Engineer: A lone phenylalanine sits on a strand at the binding site of our target, an acyl dehydratase from the TACK group.

The target sequence is: MAAVAGPSWAAWGEEGPYFEDFRVGDRFWSWPCKTLRESDNTLWTAVTGDSTPLYVDKEYAGRAGHRDTPIHPVLVLALTASLAVRYTSINSMAFLGAEYMRIHKPVYPGDTLCVETEVAYKRESRSRPDTGIVVWVHRAYSQSGELVAEVKRANLVYRRGRAPRWWPVGEGGGKP

The starting minibinder is: NPYAFEVRFHLNFAGMTPEEIAAKIEATHEKLKEQLKEQGQDPRLGDALMLLILRMALSTDLPAGDDFTEEEFRKPR

The two are predicted to dock like this:
């Protein structure tokens, strides 16, 4: 897979992106990728209280036909979106939902996920003039190039200069 | 593929009271479980999905919303 350059607004020190920075059809990778470990399932169990044996008991998982305890699929969906946040939704007013969240294949400890984002749709908000609607498709690929998960989600994204950022950037615009 | 699944949801809290937001969250949770059951999946995944959805929603201003529709979500495809 050829490397796609990061989005142009992702230059060092930039505080964006904002609504105006997205163009429908843009595709870009998030950086870095994430290698998953058994400990990610352990953390999931500890935080959520979800002790479903498939994700924590290798003997159980083996009898269920898996070669290892698969990584919890909701954690995979979470990472599919969260690895993209800095490049997409970091300056958002609201989360508007997901047309779909899809799991295609199991992910196992030792697999690495890399996320590509496509800008699928945007328009100015009619009711929230400080924002626009942006729809992204996030695609998580394994190190072997296989598509393992997809998330198509929409947010209300602030326009440049309208996010309630305060530190250190929100205070720098004071005028005499 | 028995591991594969898909869920859908649309969150719009514009103009809602706290009680209405709570009701929509509960309804969304039940719809996620139903979607999973229809696909032969463990409905406990619905609890986990609701936690993810709430984490995503709480990272933003919950009362904010727009008249964005499910139909619009599908465009341009």
């Amino acid at each position: 897979m050829a490397a796609v350059a990061g989005p142009s607004w992702a230059a060092w020190g930039e505080e964006g992106p904002y609504f105006e920075d997205f163009r429908v059809g843009d595709r870009f990778w998030s950086w870095p990728c994430k290698t998953l470990r058994e400990s990610d399932n352990t953390l999931w169990t500890a935080v959520t209280g979800d002790s479903t044996p498939l994700y924590v008991d290798k003997e159980y998982a083996g009898r269920a036909g898996h070669r290892d305890t698969p990584i919890h699929p909701v954690l995979v969906l979470a990472l599919t979106a969260s690895l993209a946040v800095r490049y997409t939704s970091i300056n958002s007013m609201a989360f508007l939902g997901a047309e779909y969240m899809r799991i295609h294949k199991p992910v196992y400890p030792g697999d690495t996920l890399c996320v590509e984002t496509e800008v699928a749709y945007k328009r100015e908000s009619r009711s929230r003039p400080d924002t626009g609607i942006v729809v992204w498709v996030h695609r998580a690929y394994s190190q072997s190039g296989e598509l393992v998960a997809e998330v198509k989600r929409a947010n209300l994204v602030y326009r440049r200069g309208r996010a309630p950022r305060w530190w250190p950037v929100g205070e720098g615009g004071g005028k005499p | 593929n028995p591991y594969a699944f898909e869920v859908r949801f649309h969150l719009n809290f514009a103009g809602m009271t706290p009680e209405e937001i709570a009701a929509k969250i509960e309804a969304t949770h039940e719809k996620l479980k139903e979607q999973l059951k229809e696909q032969g999946q463990d409905p406990r995944l619905g609890d986990a999905l609701m936690l993810l959805i709430l984490r995503m929603a709480l990272s933003t201003d919950l009362p904010a919303g727009d008249d964005f529709t499910e139909e619009e979500f599908r465009k341009p495809r």

How do they meet?

Analyst: That residue, target Phe95, lies against binder Phe9, Leu11 and Met56. The binder's strand pairs with the target's, its second helix covers a hydrophobic patch, and its tail reaches across the target's sheet. All structures and outcomes here are model predictions, and experiments might disagree.

Engineer: The first round changes the binder by Arg8→Lys/Leu45→Phe/Glu72→Trp/Phe73→Leu. Is that expected to increase affinity?

Analyst: No, a large decrease is expected. Binder Phe73 lies across target Gly97 to Glu99, Val135 and Lys152 to Ala154, while Glu72 bonds to target Tyr121 and Arg123. Neither replacement keeps a steady contact. Lys8 only grazes the target, though Phe45 adds target His72. The tail seems to lose its anchors, but the four changes share the blame.

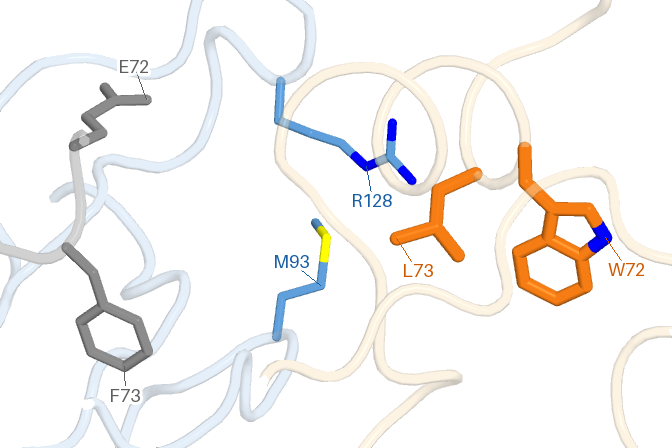
Phe73→Leu and Glu72→Trp near target Met93 and Arg128, with the old binder overlaid on the new pose, old side chains gray, new ones orange and target residues blue. Each close-up shows one of several predicted models, with close polar atoms joined by dashes; only those that persist from model to model count as bonds in the text.

Engineer: True or false: relative to the starting design, still our template, Ala14→Arg would favor binding.

Analyst: False; predicted binding is about the same. Binder Ala14 sits in a loop with no steady target contact, and the longer arginine merely brushes target Ser127. The template stays.

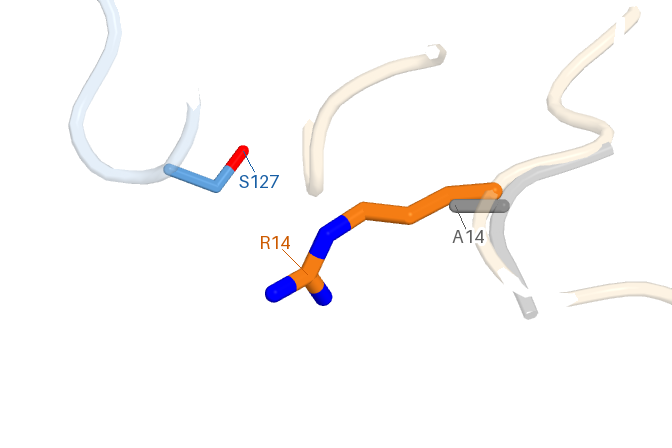
Ala14→Arg beside target Ser127.

Engineer: Is the Ala48→Asp variant a stronger or weaker binder than the template?

Analyst: Stronger, the prediction says. On the binder's second helix, Ala48 touches only target Val74. Aspartate keeps that contact and accepts hydrogen bonds from target Trp44 and His72. It also comes close to the like charge of target Asp50, but the new bonds apparently outweigh that repulsion. Asp48 joins the template.

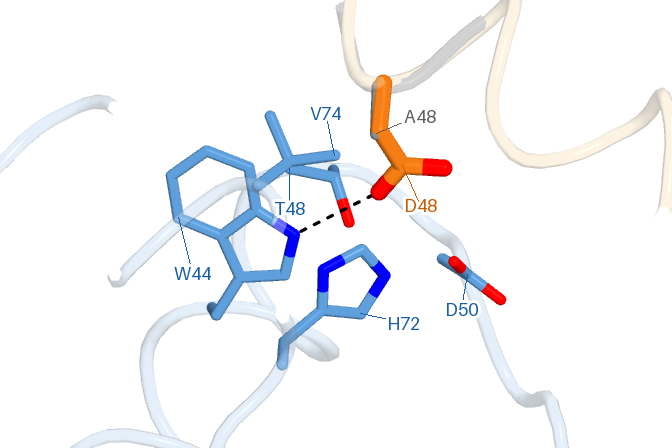
Ala48→Asp among target Trp44, Thr48, Asp50, His72 and Val74.

Engineer: Verdict on Ser59→Arg?

Analyst: Neutral, as modelled. The binder's loop serine has no steady partner, and arginine scarcely reaches target Ile90. Binder Thr60 loses its hydrogen bond to the backbone of target Phe95, with no evident cost overall. Ser59 stays.

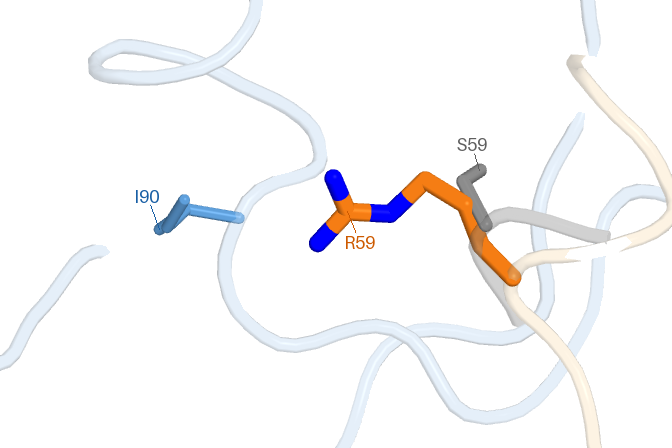
Ser59→Arg beside target Ile90.

Engineer: Is Leu11→Met/Thr17→Asp/Asp48→Ser/Thr60→Gly expected to raise affinity?

Analyst: No, a decrease is expected. Binder Ser48 touches just target Val74, without the bonds to Trp44 and His72. Met11 gives up leucine's packing on target Phe95 and backbone bond to Leu96. Gly60 loses threonine's hold on target Ser92 to Phe95, and binder position 17 makes no steady contact either way. Any of the three losses could matter, and the template stands.

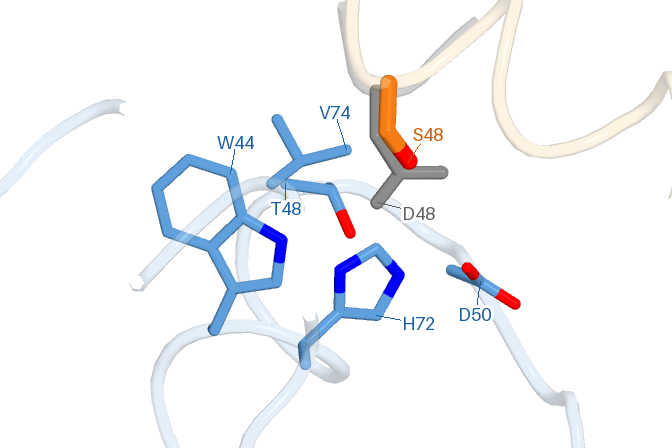
Asp48→Ser among target Trp44, Thr48, Asp50, His72 and Val74.

Engineer: True or false: Ala64→Ser would favor binding over the template.

Analyst: False; the model leaves binding essentially unaffected. In the binder's long loop, Ala64 rests on target Met93. Serine skims that residue and several neighbors, but its hydroxyl finds no steady hydrogen bond. Alanine stays.

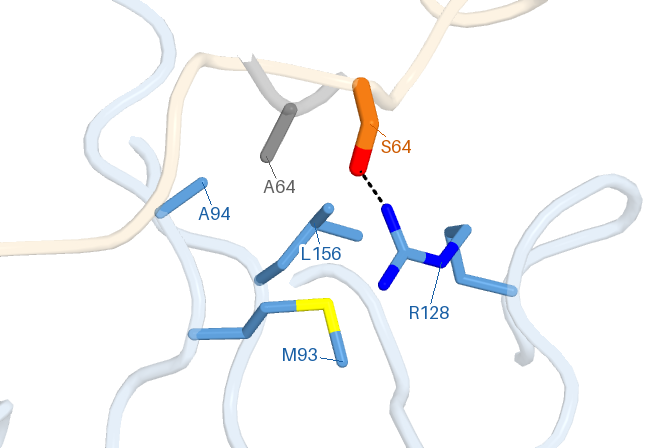
Ala64→Ser near target Met93, Ala94, Arg128 and Leu156.

Engineer: Does Phe5→Asp make a stronger or weaker binder?

Analyst: Far weaker, by prediction. Phe5, on the binder's strand, nestles against target Pro73, Leu77 and Ile103 and pairs with the backbone of Ile103. Aspartate retains only a faint touch on Ile103, and binder Ala4 loses target His104. A short, charged side chain probably cannot fill this hydrophobic patch, and the strand's end loosens with it. Phe5 stays.

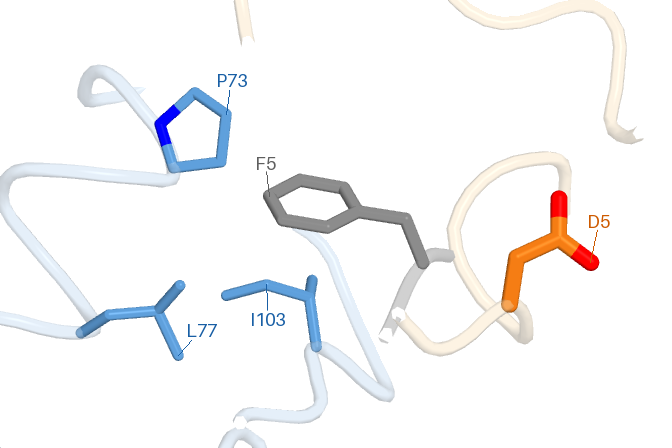
Phe5→Asp against target Pro73, Leu77 and Ile103.

Engineer: What is the verdict on Tyr3→His/Glu6→Trp/Leu52→Phe/Lys75→Arg?

Analyst: Detrimental, in the prediction. Binder His3 keeps target His66 and Pro106 but drops tyrosine's other packing and its hydrogen bond to the Ile71 backbone. Trp6 cannot form glutamate's salt bridge with target Arg102. Phe52, though larger than leucine, loses target Val74 and Leu77. Binder position 75 grazes target Lys152 either way. The effects cannot be separated, and none of the changes is kept.

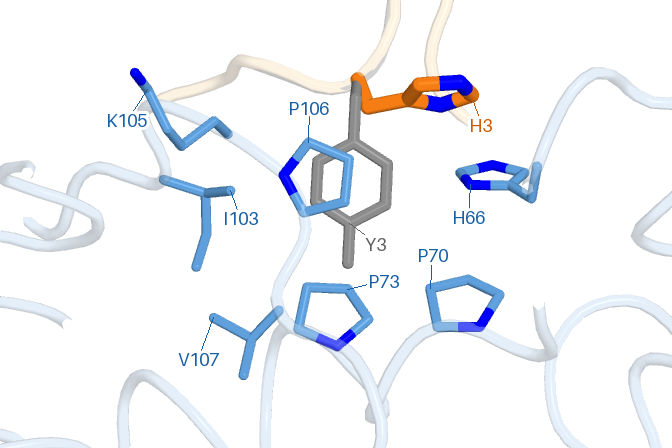
Tyr3→His near target His66, Pro70, Ile103, Lys105 and Pro106.

Engineer: Should we expect Glu6→Lys to increase affinity?

Analyst: No, we should expect a decrease. Both side chains lie against target Tyr100 and Arg102, but glutamate forms a salt bridge with the arginine, whereas lysine puts a positive charge beside it. Trading attraction for repulsion is the likely cause. The template keeps Glu6.

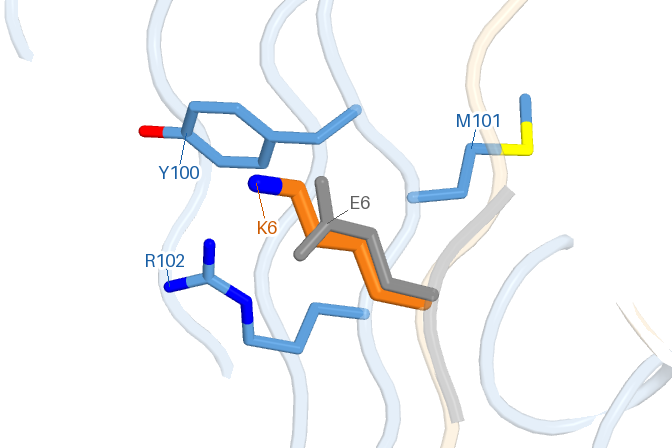
Glu6→Lys beside target Tyr100, Met101 and Arg102.

Engineer: True or false: Ala14→Arg/Thr28→Ile/Ser59→Arg/Pro76→Ile would favor binding.

Analyst: True, as computed. Near the binder's end, Pro76 has no steady contact, whereas Ile76 packs against target Ala120, Tyr121, Val135 and Lys152, and its backbone hydrogen-bonds to Lys152. Binder Phe68 meanwhile lets go of target Tyr121 and Val135, and binder Asp66 loses its salt bridge to Arg123. The two new arginines barely reach the target and are each neutral alone, while Ile28 has no steady contact. Ile76 is thus a plausible explanation, though it is not tested alone. All four changes enter the template.

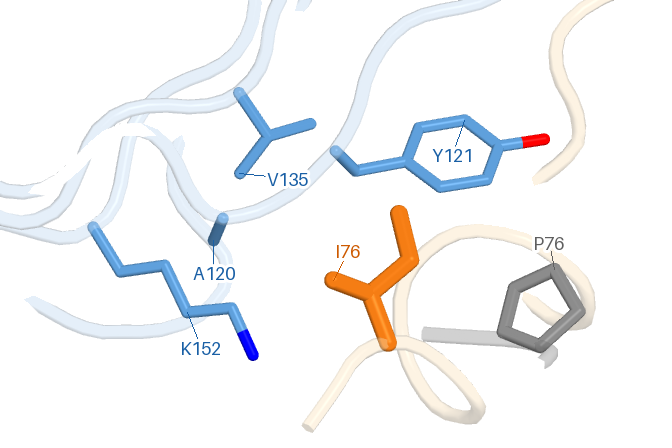
Pro76→Ile by target Ala120, Tyr121, Val135 and Lys152, with the old binder overlaid on the new pose.

Engineer: Is the Arg8→Asn/Phe9→Tyr/Leu11→Ala/Leu62→Arg variant stronger or weaker than this new template?

Analyst: Much weaker, according to the model. Binder Asn8 loses arginine's salt bridge to target Glu99. Tyr9 loses target Phe95 and Gly97, and its backbone bond shifts from Ala98 to Glu99. Ala11 hardly reaches target Phe95 to Gly97, where leucine packs and pairs. Binder position 62 has no steady contact before or after. Together the changes seem to unsettle the strand pairing, so the template stands.

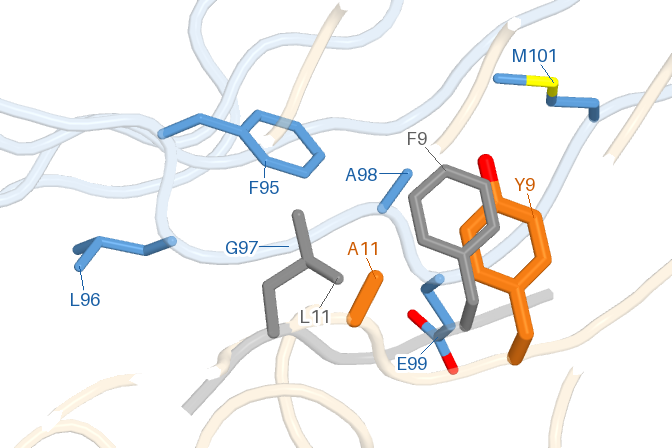
Phe9→Tyr and Leu11→Ala along target Phe95 to Glu99 and Met101.

Engineer: Verdict on Gly46→Ala?

Analyst: Predicted to be neutral. Alanine generally suits a helix better than glycine, but neither holds a target contact at this spot on the binder's second helix. Elsewhere, binder Asp66 regains its salt bridge to target Arg123 without noticeable benefit. Gly46 stays.

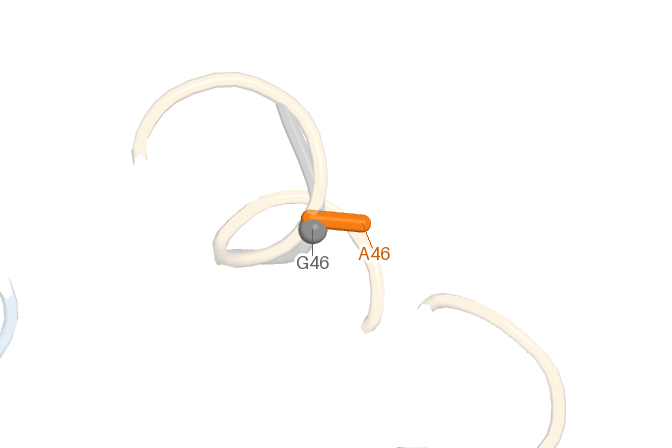
Gly46→Ala, with no target residue near enough to draw.

Engineer: Is higher affinity expected from Leu11→His/Leu52→Val/Glu72→Val/Ile76→Phe?

Analyst: No, a large drop is expected. Binder His11 keeps only target Phe95 and loses the backbone bond to Leu96. Val52 touches target Trp44 instead of leucine's Val74, Leu77, Ala78 and Met101. Val72 swaps the polar bonds to target Tyr121 and Arg123 for packing on Ile133. Phe76 keeps isoleucine's packing partners but not its backbone bond. Several anchors suffer at once, so no single change can be blamed, and none is kept.

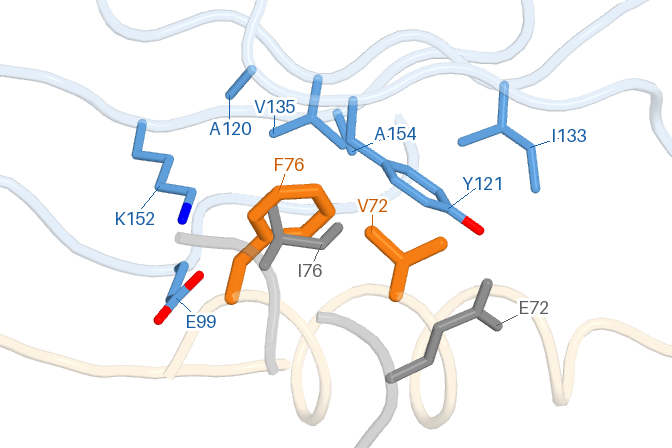
Ile76→Phe and Glu72→Val near target Ala120, Tyr121, Ile133, Val135 and Lys152.

Engineer: True or false: Ala27→Glu would favor binding.

Analyst: False; no real difference is predicted. This position on the binder's first helix has no steady target contact with either residue, so the added charge presumably just meets solvent. Ala27 stays.

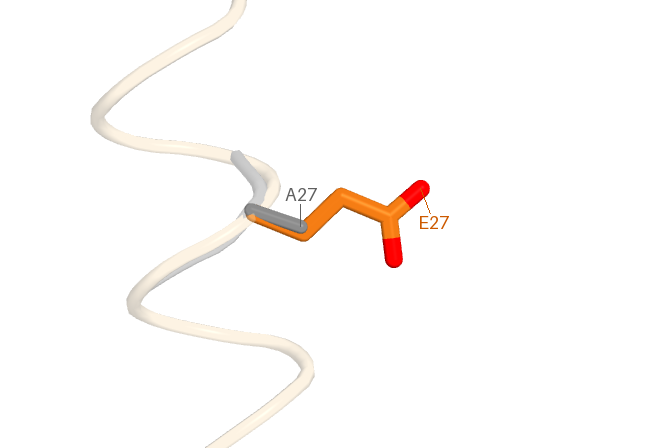
Ala27→Glu, with no target residue close enough to show.

Engineer: Is His10→Phe stronger or weaker than the template?

Analyst: Neither; it is modelled as about on par. Binder position 10 sits between Phe9 and Leu11, but strand side chains alternate direction, and both histidine and phenylalanine only skim target Leu96 and Gly97. The more hydrophobic ring seems to have little to bury against. His10 stays.

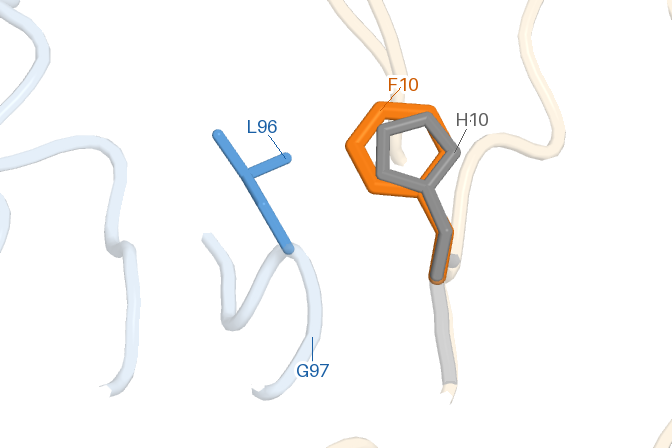
His10→Phe beside target Leu96 and Gly97.

Engineer: And the verdict on Glu6→Tyr?

Analyst: Detrimental to predicted binding. Tyrosine still rests on target Arg102 but loses the salt bridge and the contact with Tyr100. Lysine and tryptophan also lack that bridge here, which suggests that the negative charge matters and an aromatic ring cannot replace it. Glu6 stays.

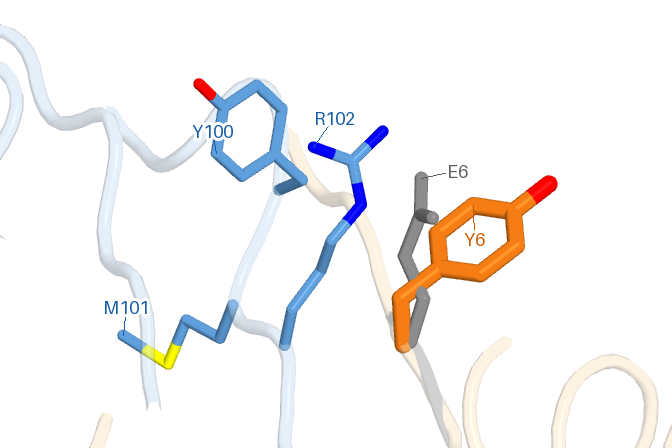
Glu6→Tyr beside target Tyr100, Met101 and Arg102.

Engineer: Which design comes out best overall?

Analyst: The one carrying Ala14→Arg/Thr28→Ile/Ala48→Asp/Ser59→Arg/Pro76→Ile. Its predicted binding is far better than the starting design's, and its interface is modelled with confidence.

Its sequence is: NPYAFEVRFHLNFRGMTPEEIAAKIEAIHEKLKEQLKEQGQDPRLGDDLMLLILRMALRTDLPAGDDFTEEEFRKIR

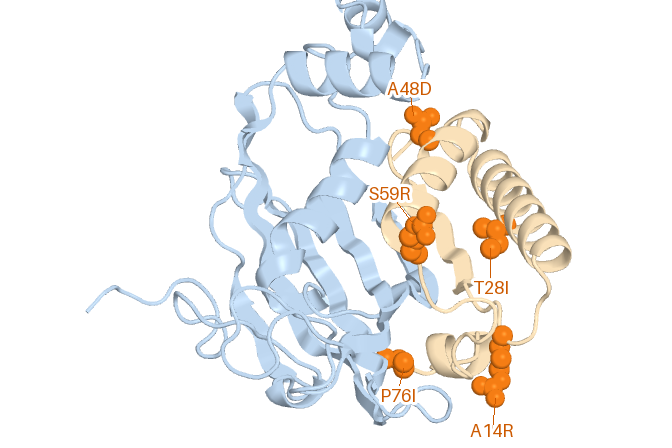
The whole final complex, with the target pale blue, the binder pale orange and the side chains that differ from the start as orange spheres.

Engineer: So what does this target want from a binder?

Analyst: The predictions favor a paired strand with a large hydrophobic side chain at binder position 5, against target Pro73, Leu77 and Ile103, and an acid at 6, facing target Arg102. On the second helix they favor aspartate at 48, bonding to target Trp44 and His72. Single changes support these three choices.

Evidence from grouped changes also favors keeping binder Phe9 and Leu11 around target Phe95, Arg8 opposite target Glu99, Tyr3 by target Pro106, and Leu52 on the patch around target Val74. In the tail, it points to an acid at binder position 72 for target Arg123, an aromatic ring at 73 across the sheet, and a hydrophobic residue such as isoleucine at 76 near target Val135.

The predictions argue against putting charge into the patch under binder Phe5, removing or reversing the charge facing target Arg102, and disturbing several anchors together. Changes at positions that only skim or miss the target, such as binder 10, 14, 27, 46 and 59, are expected to do little on their own.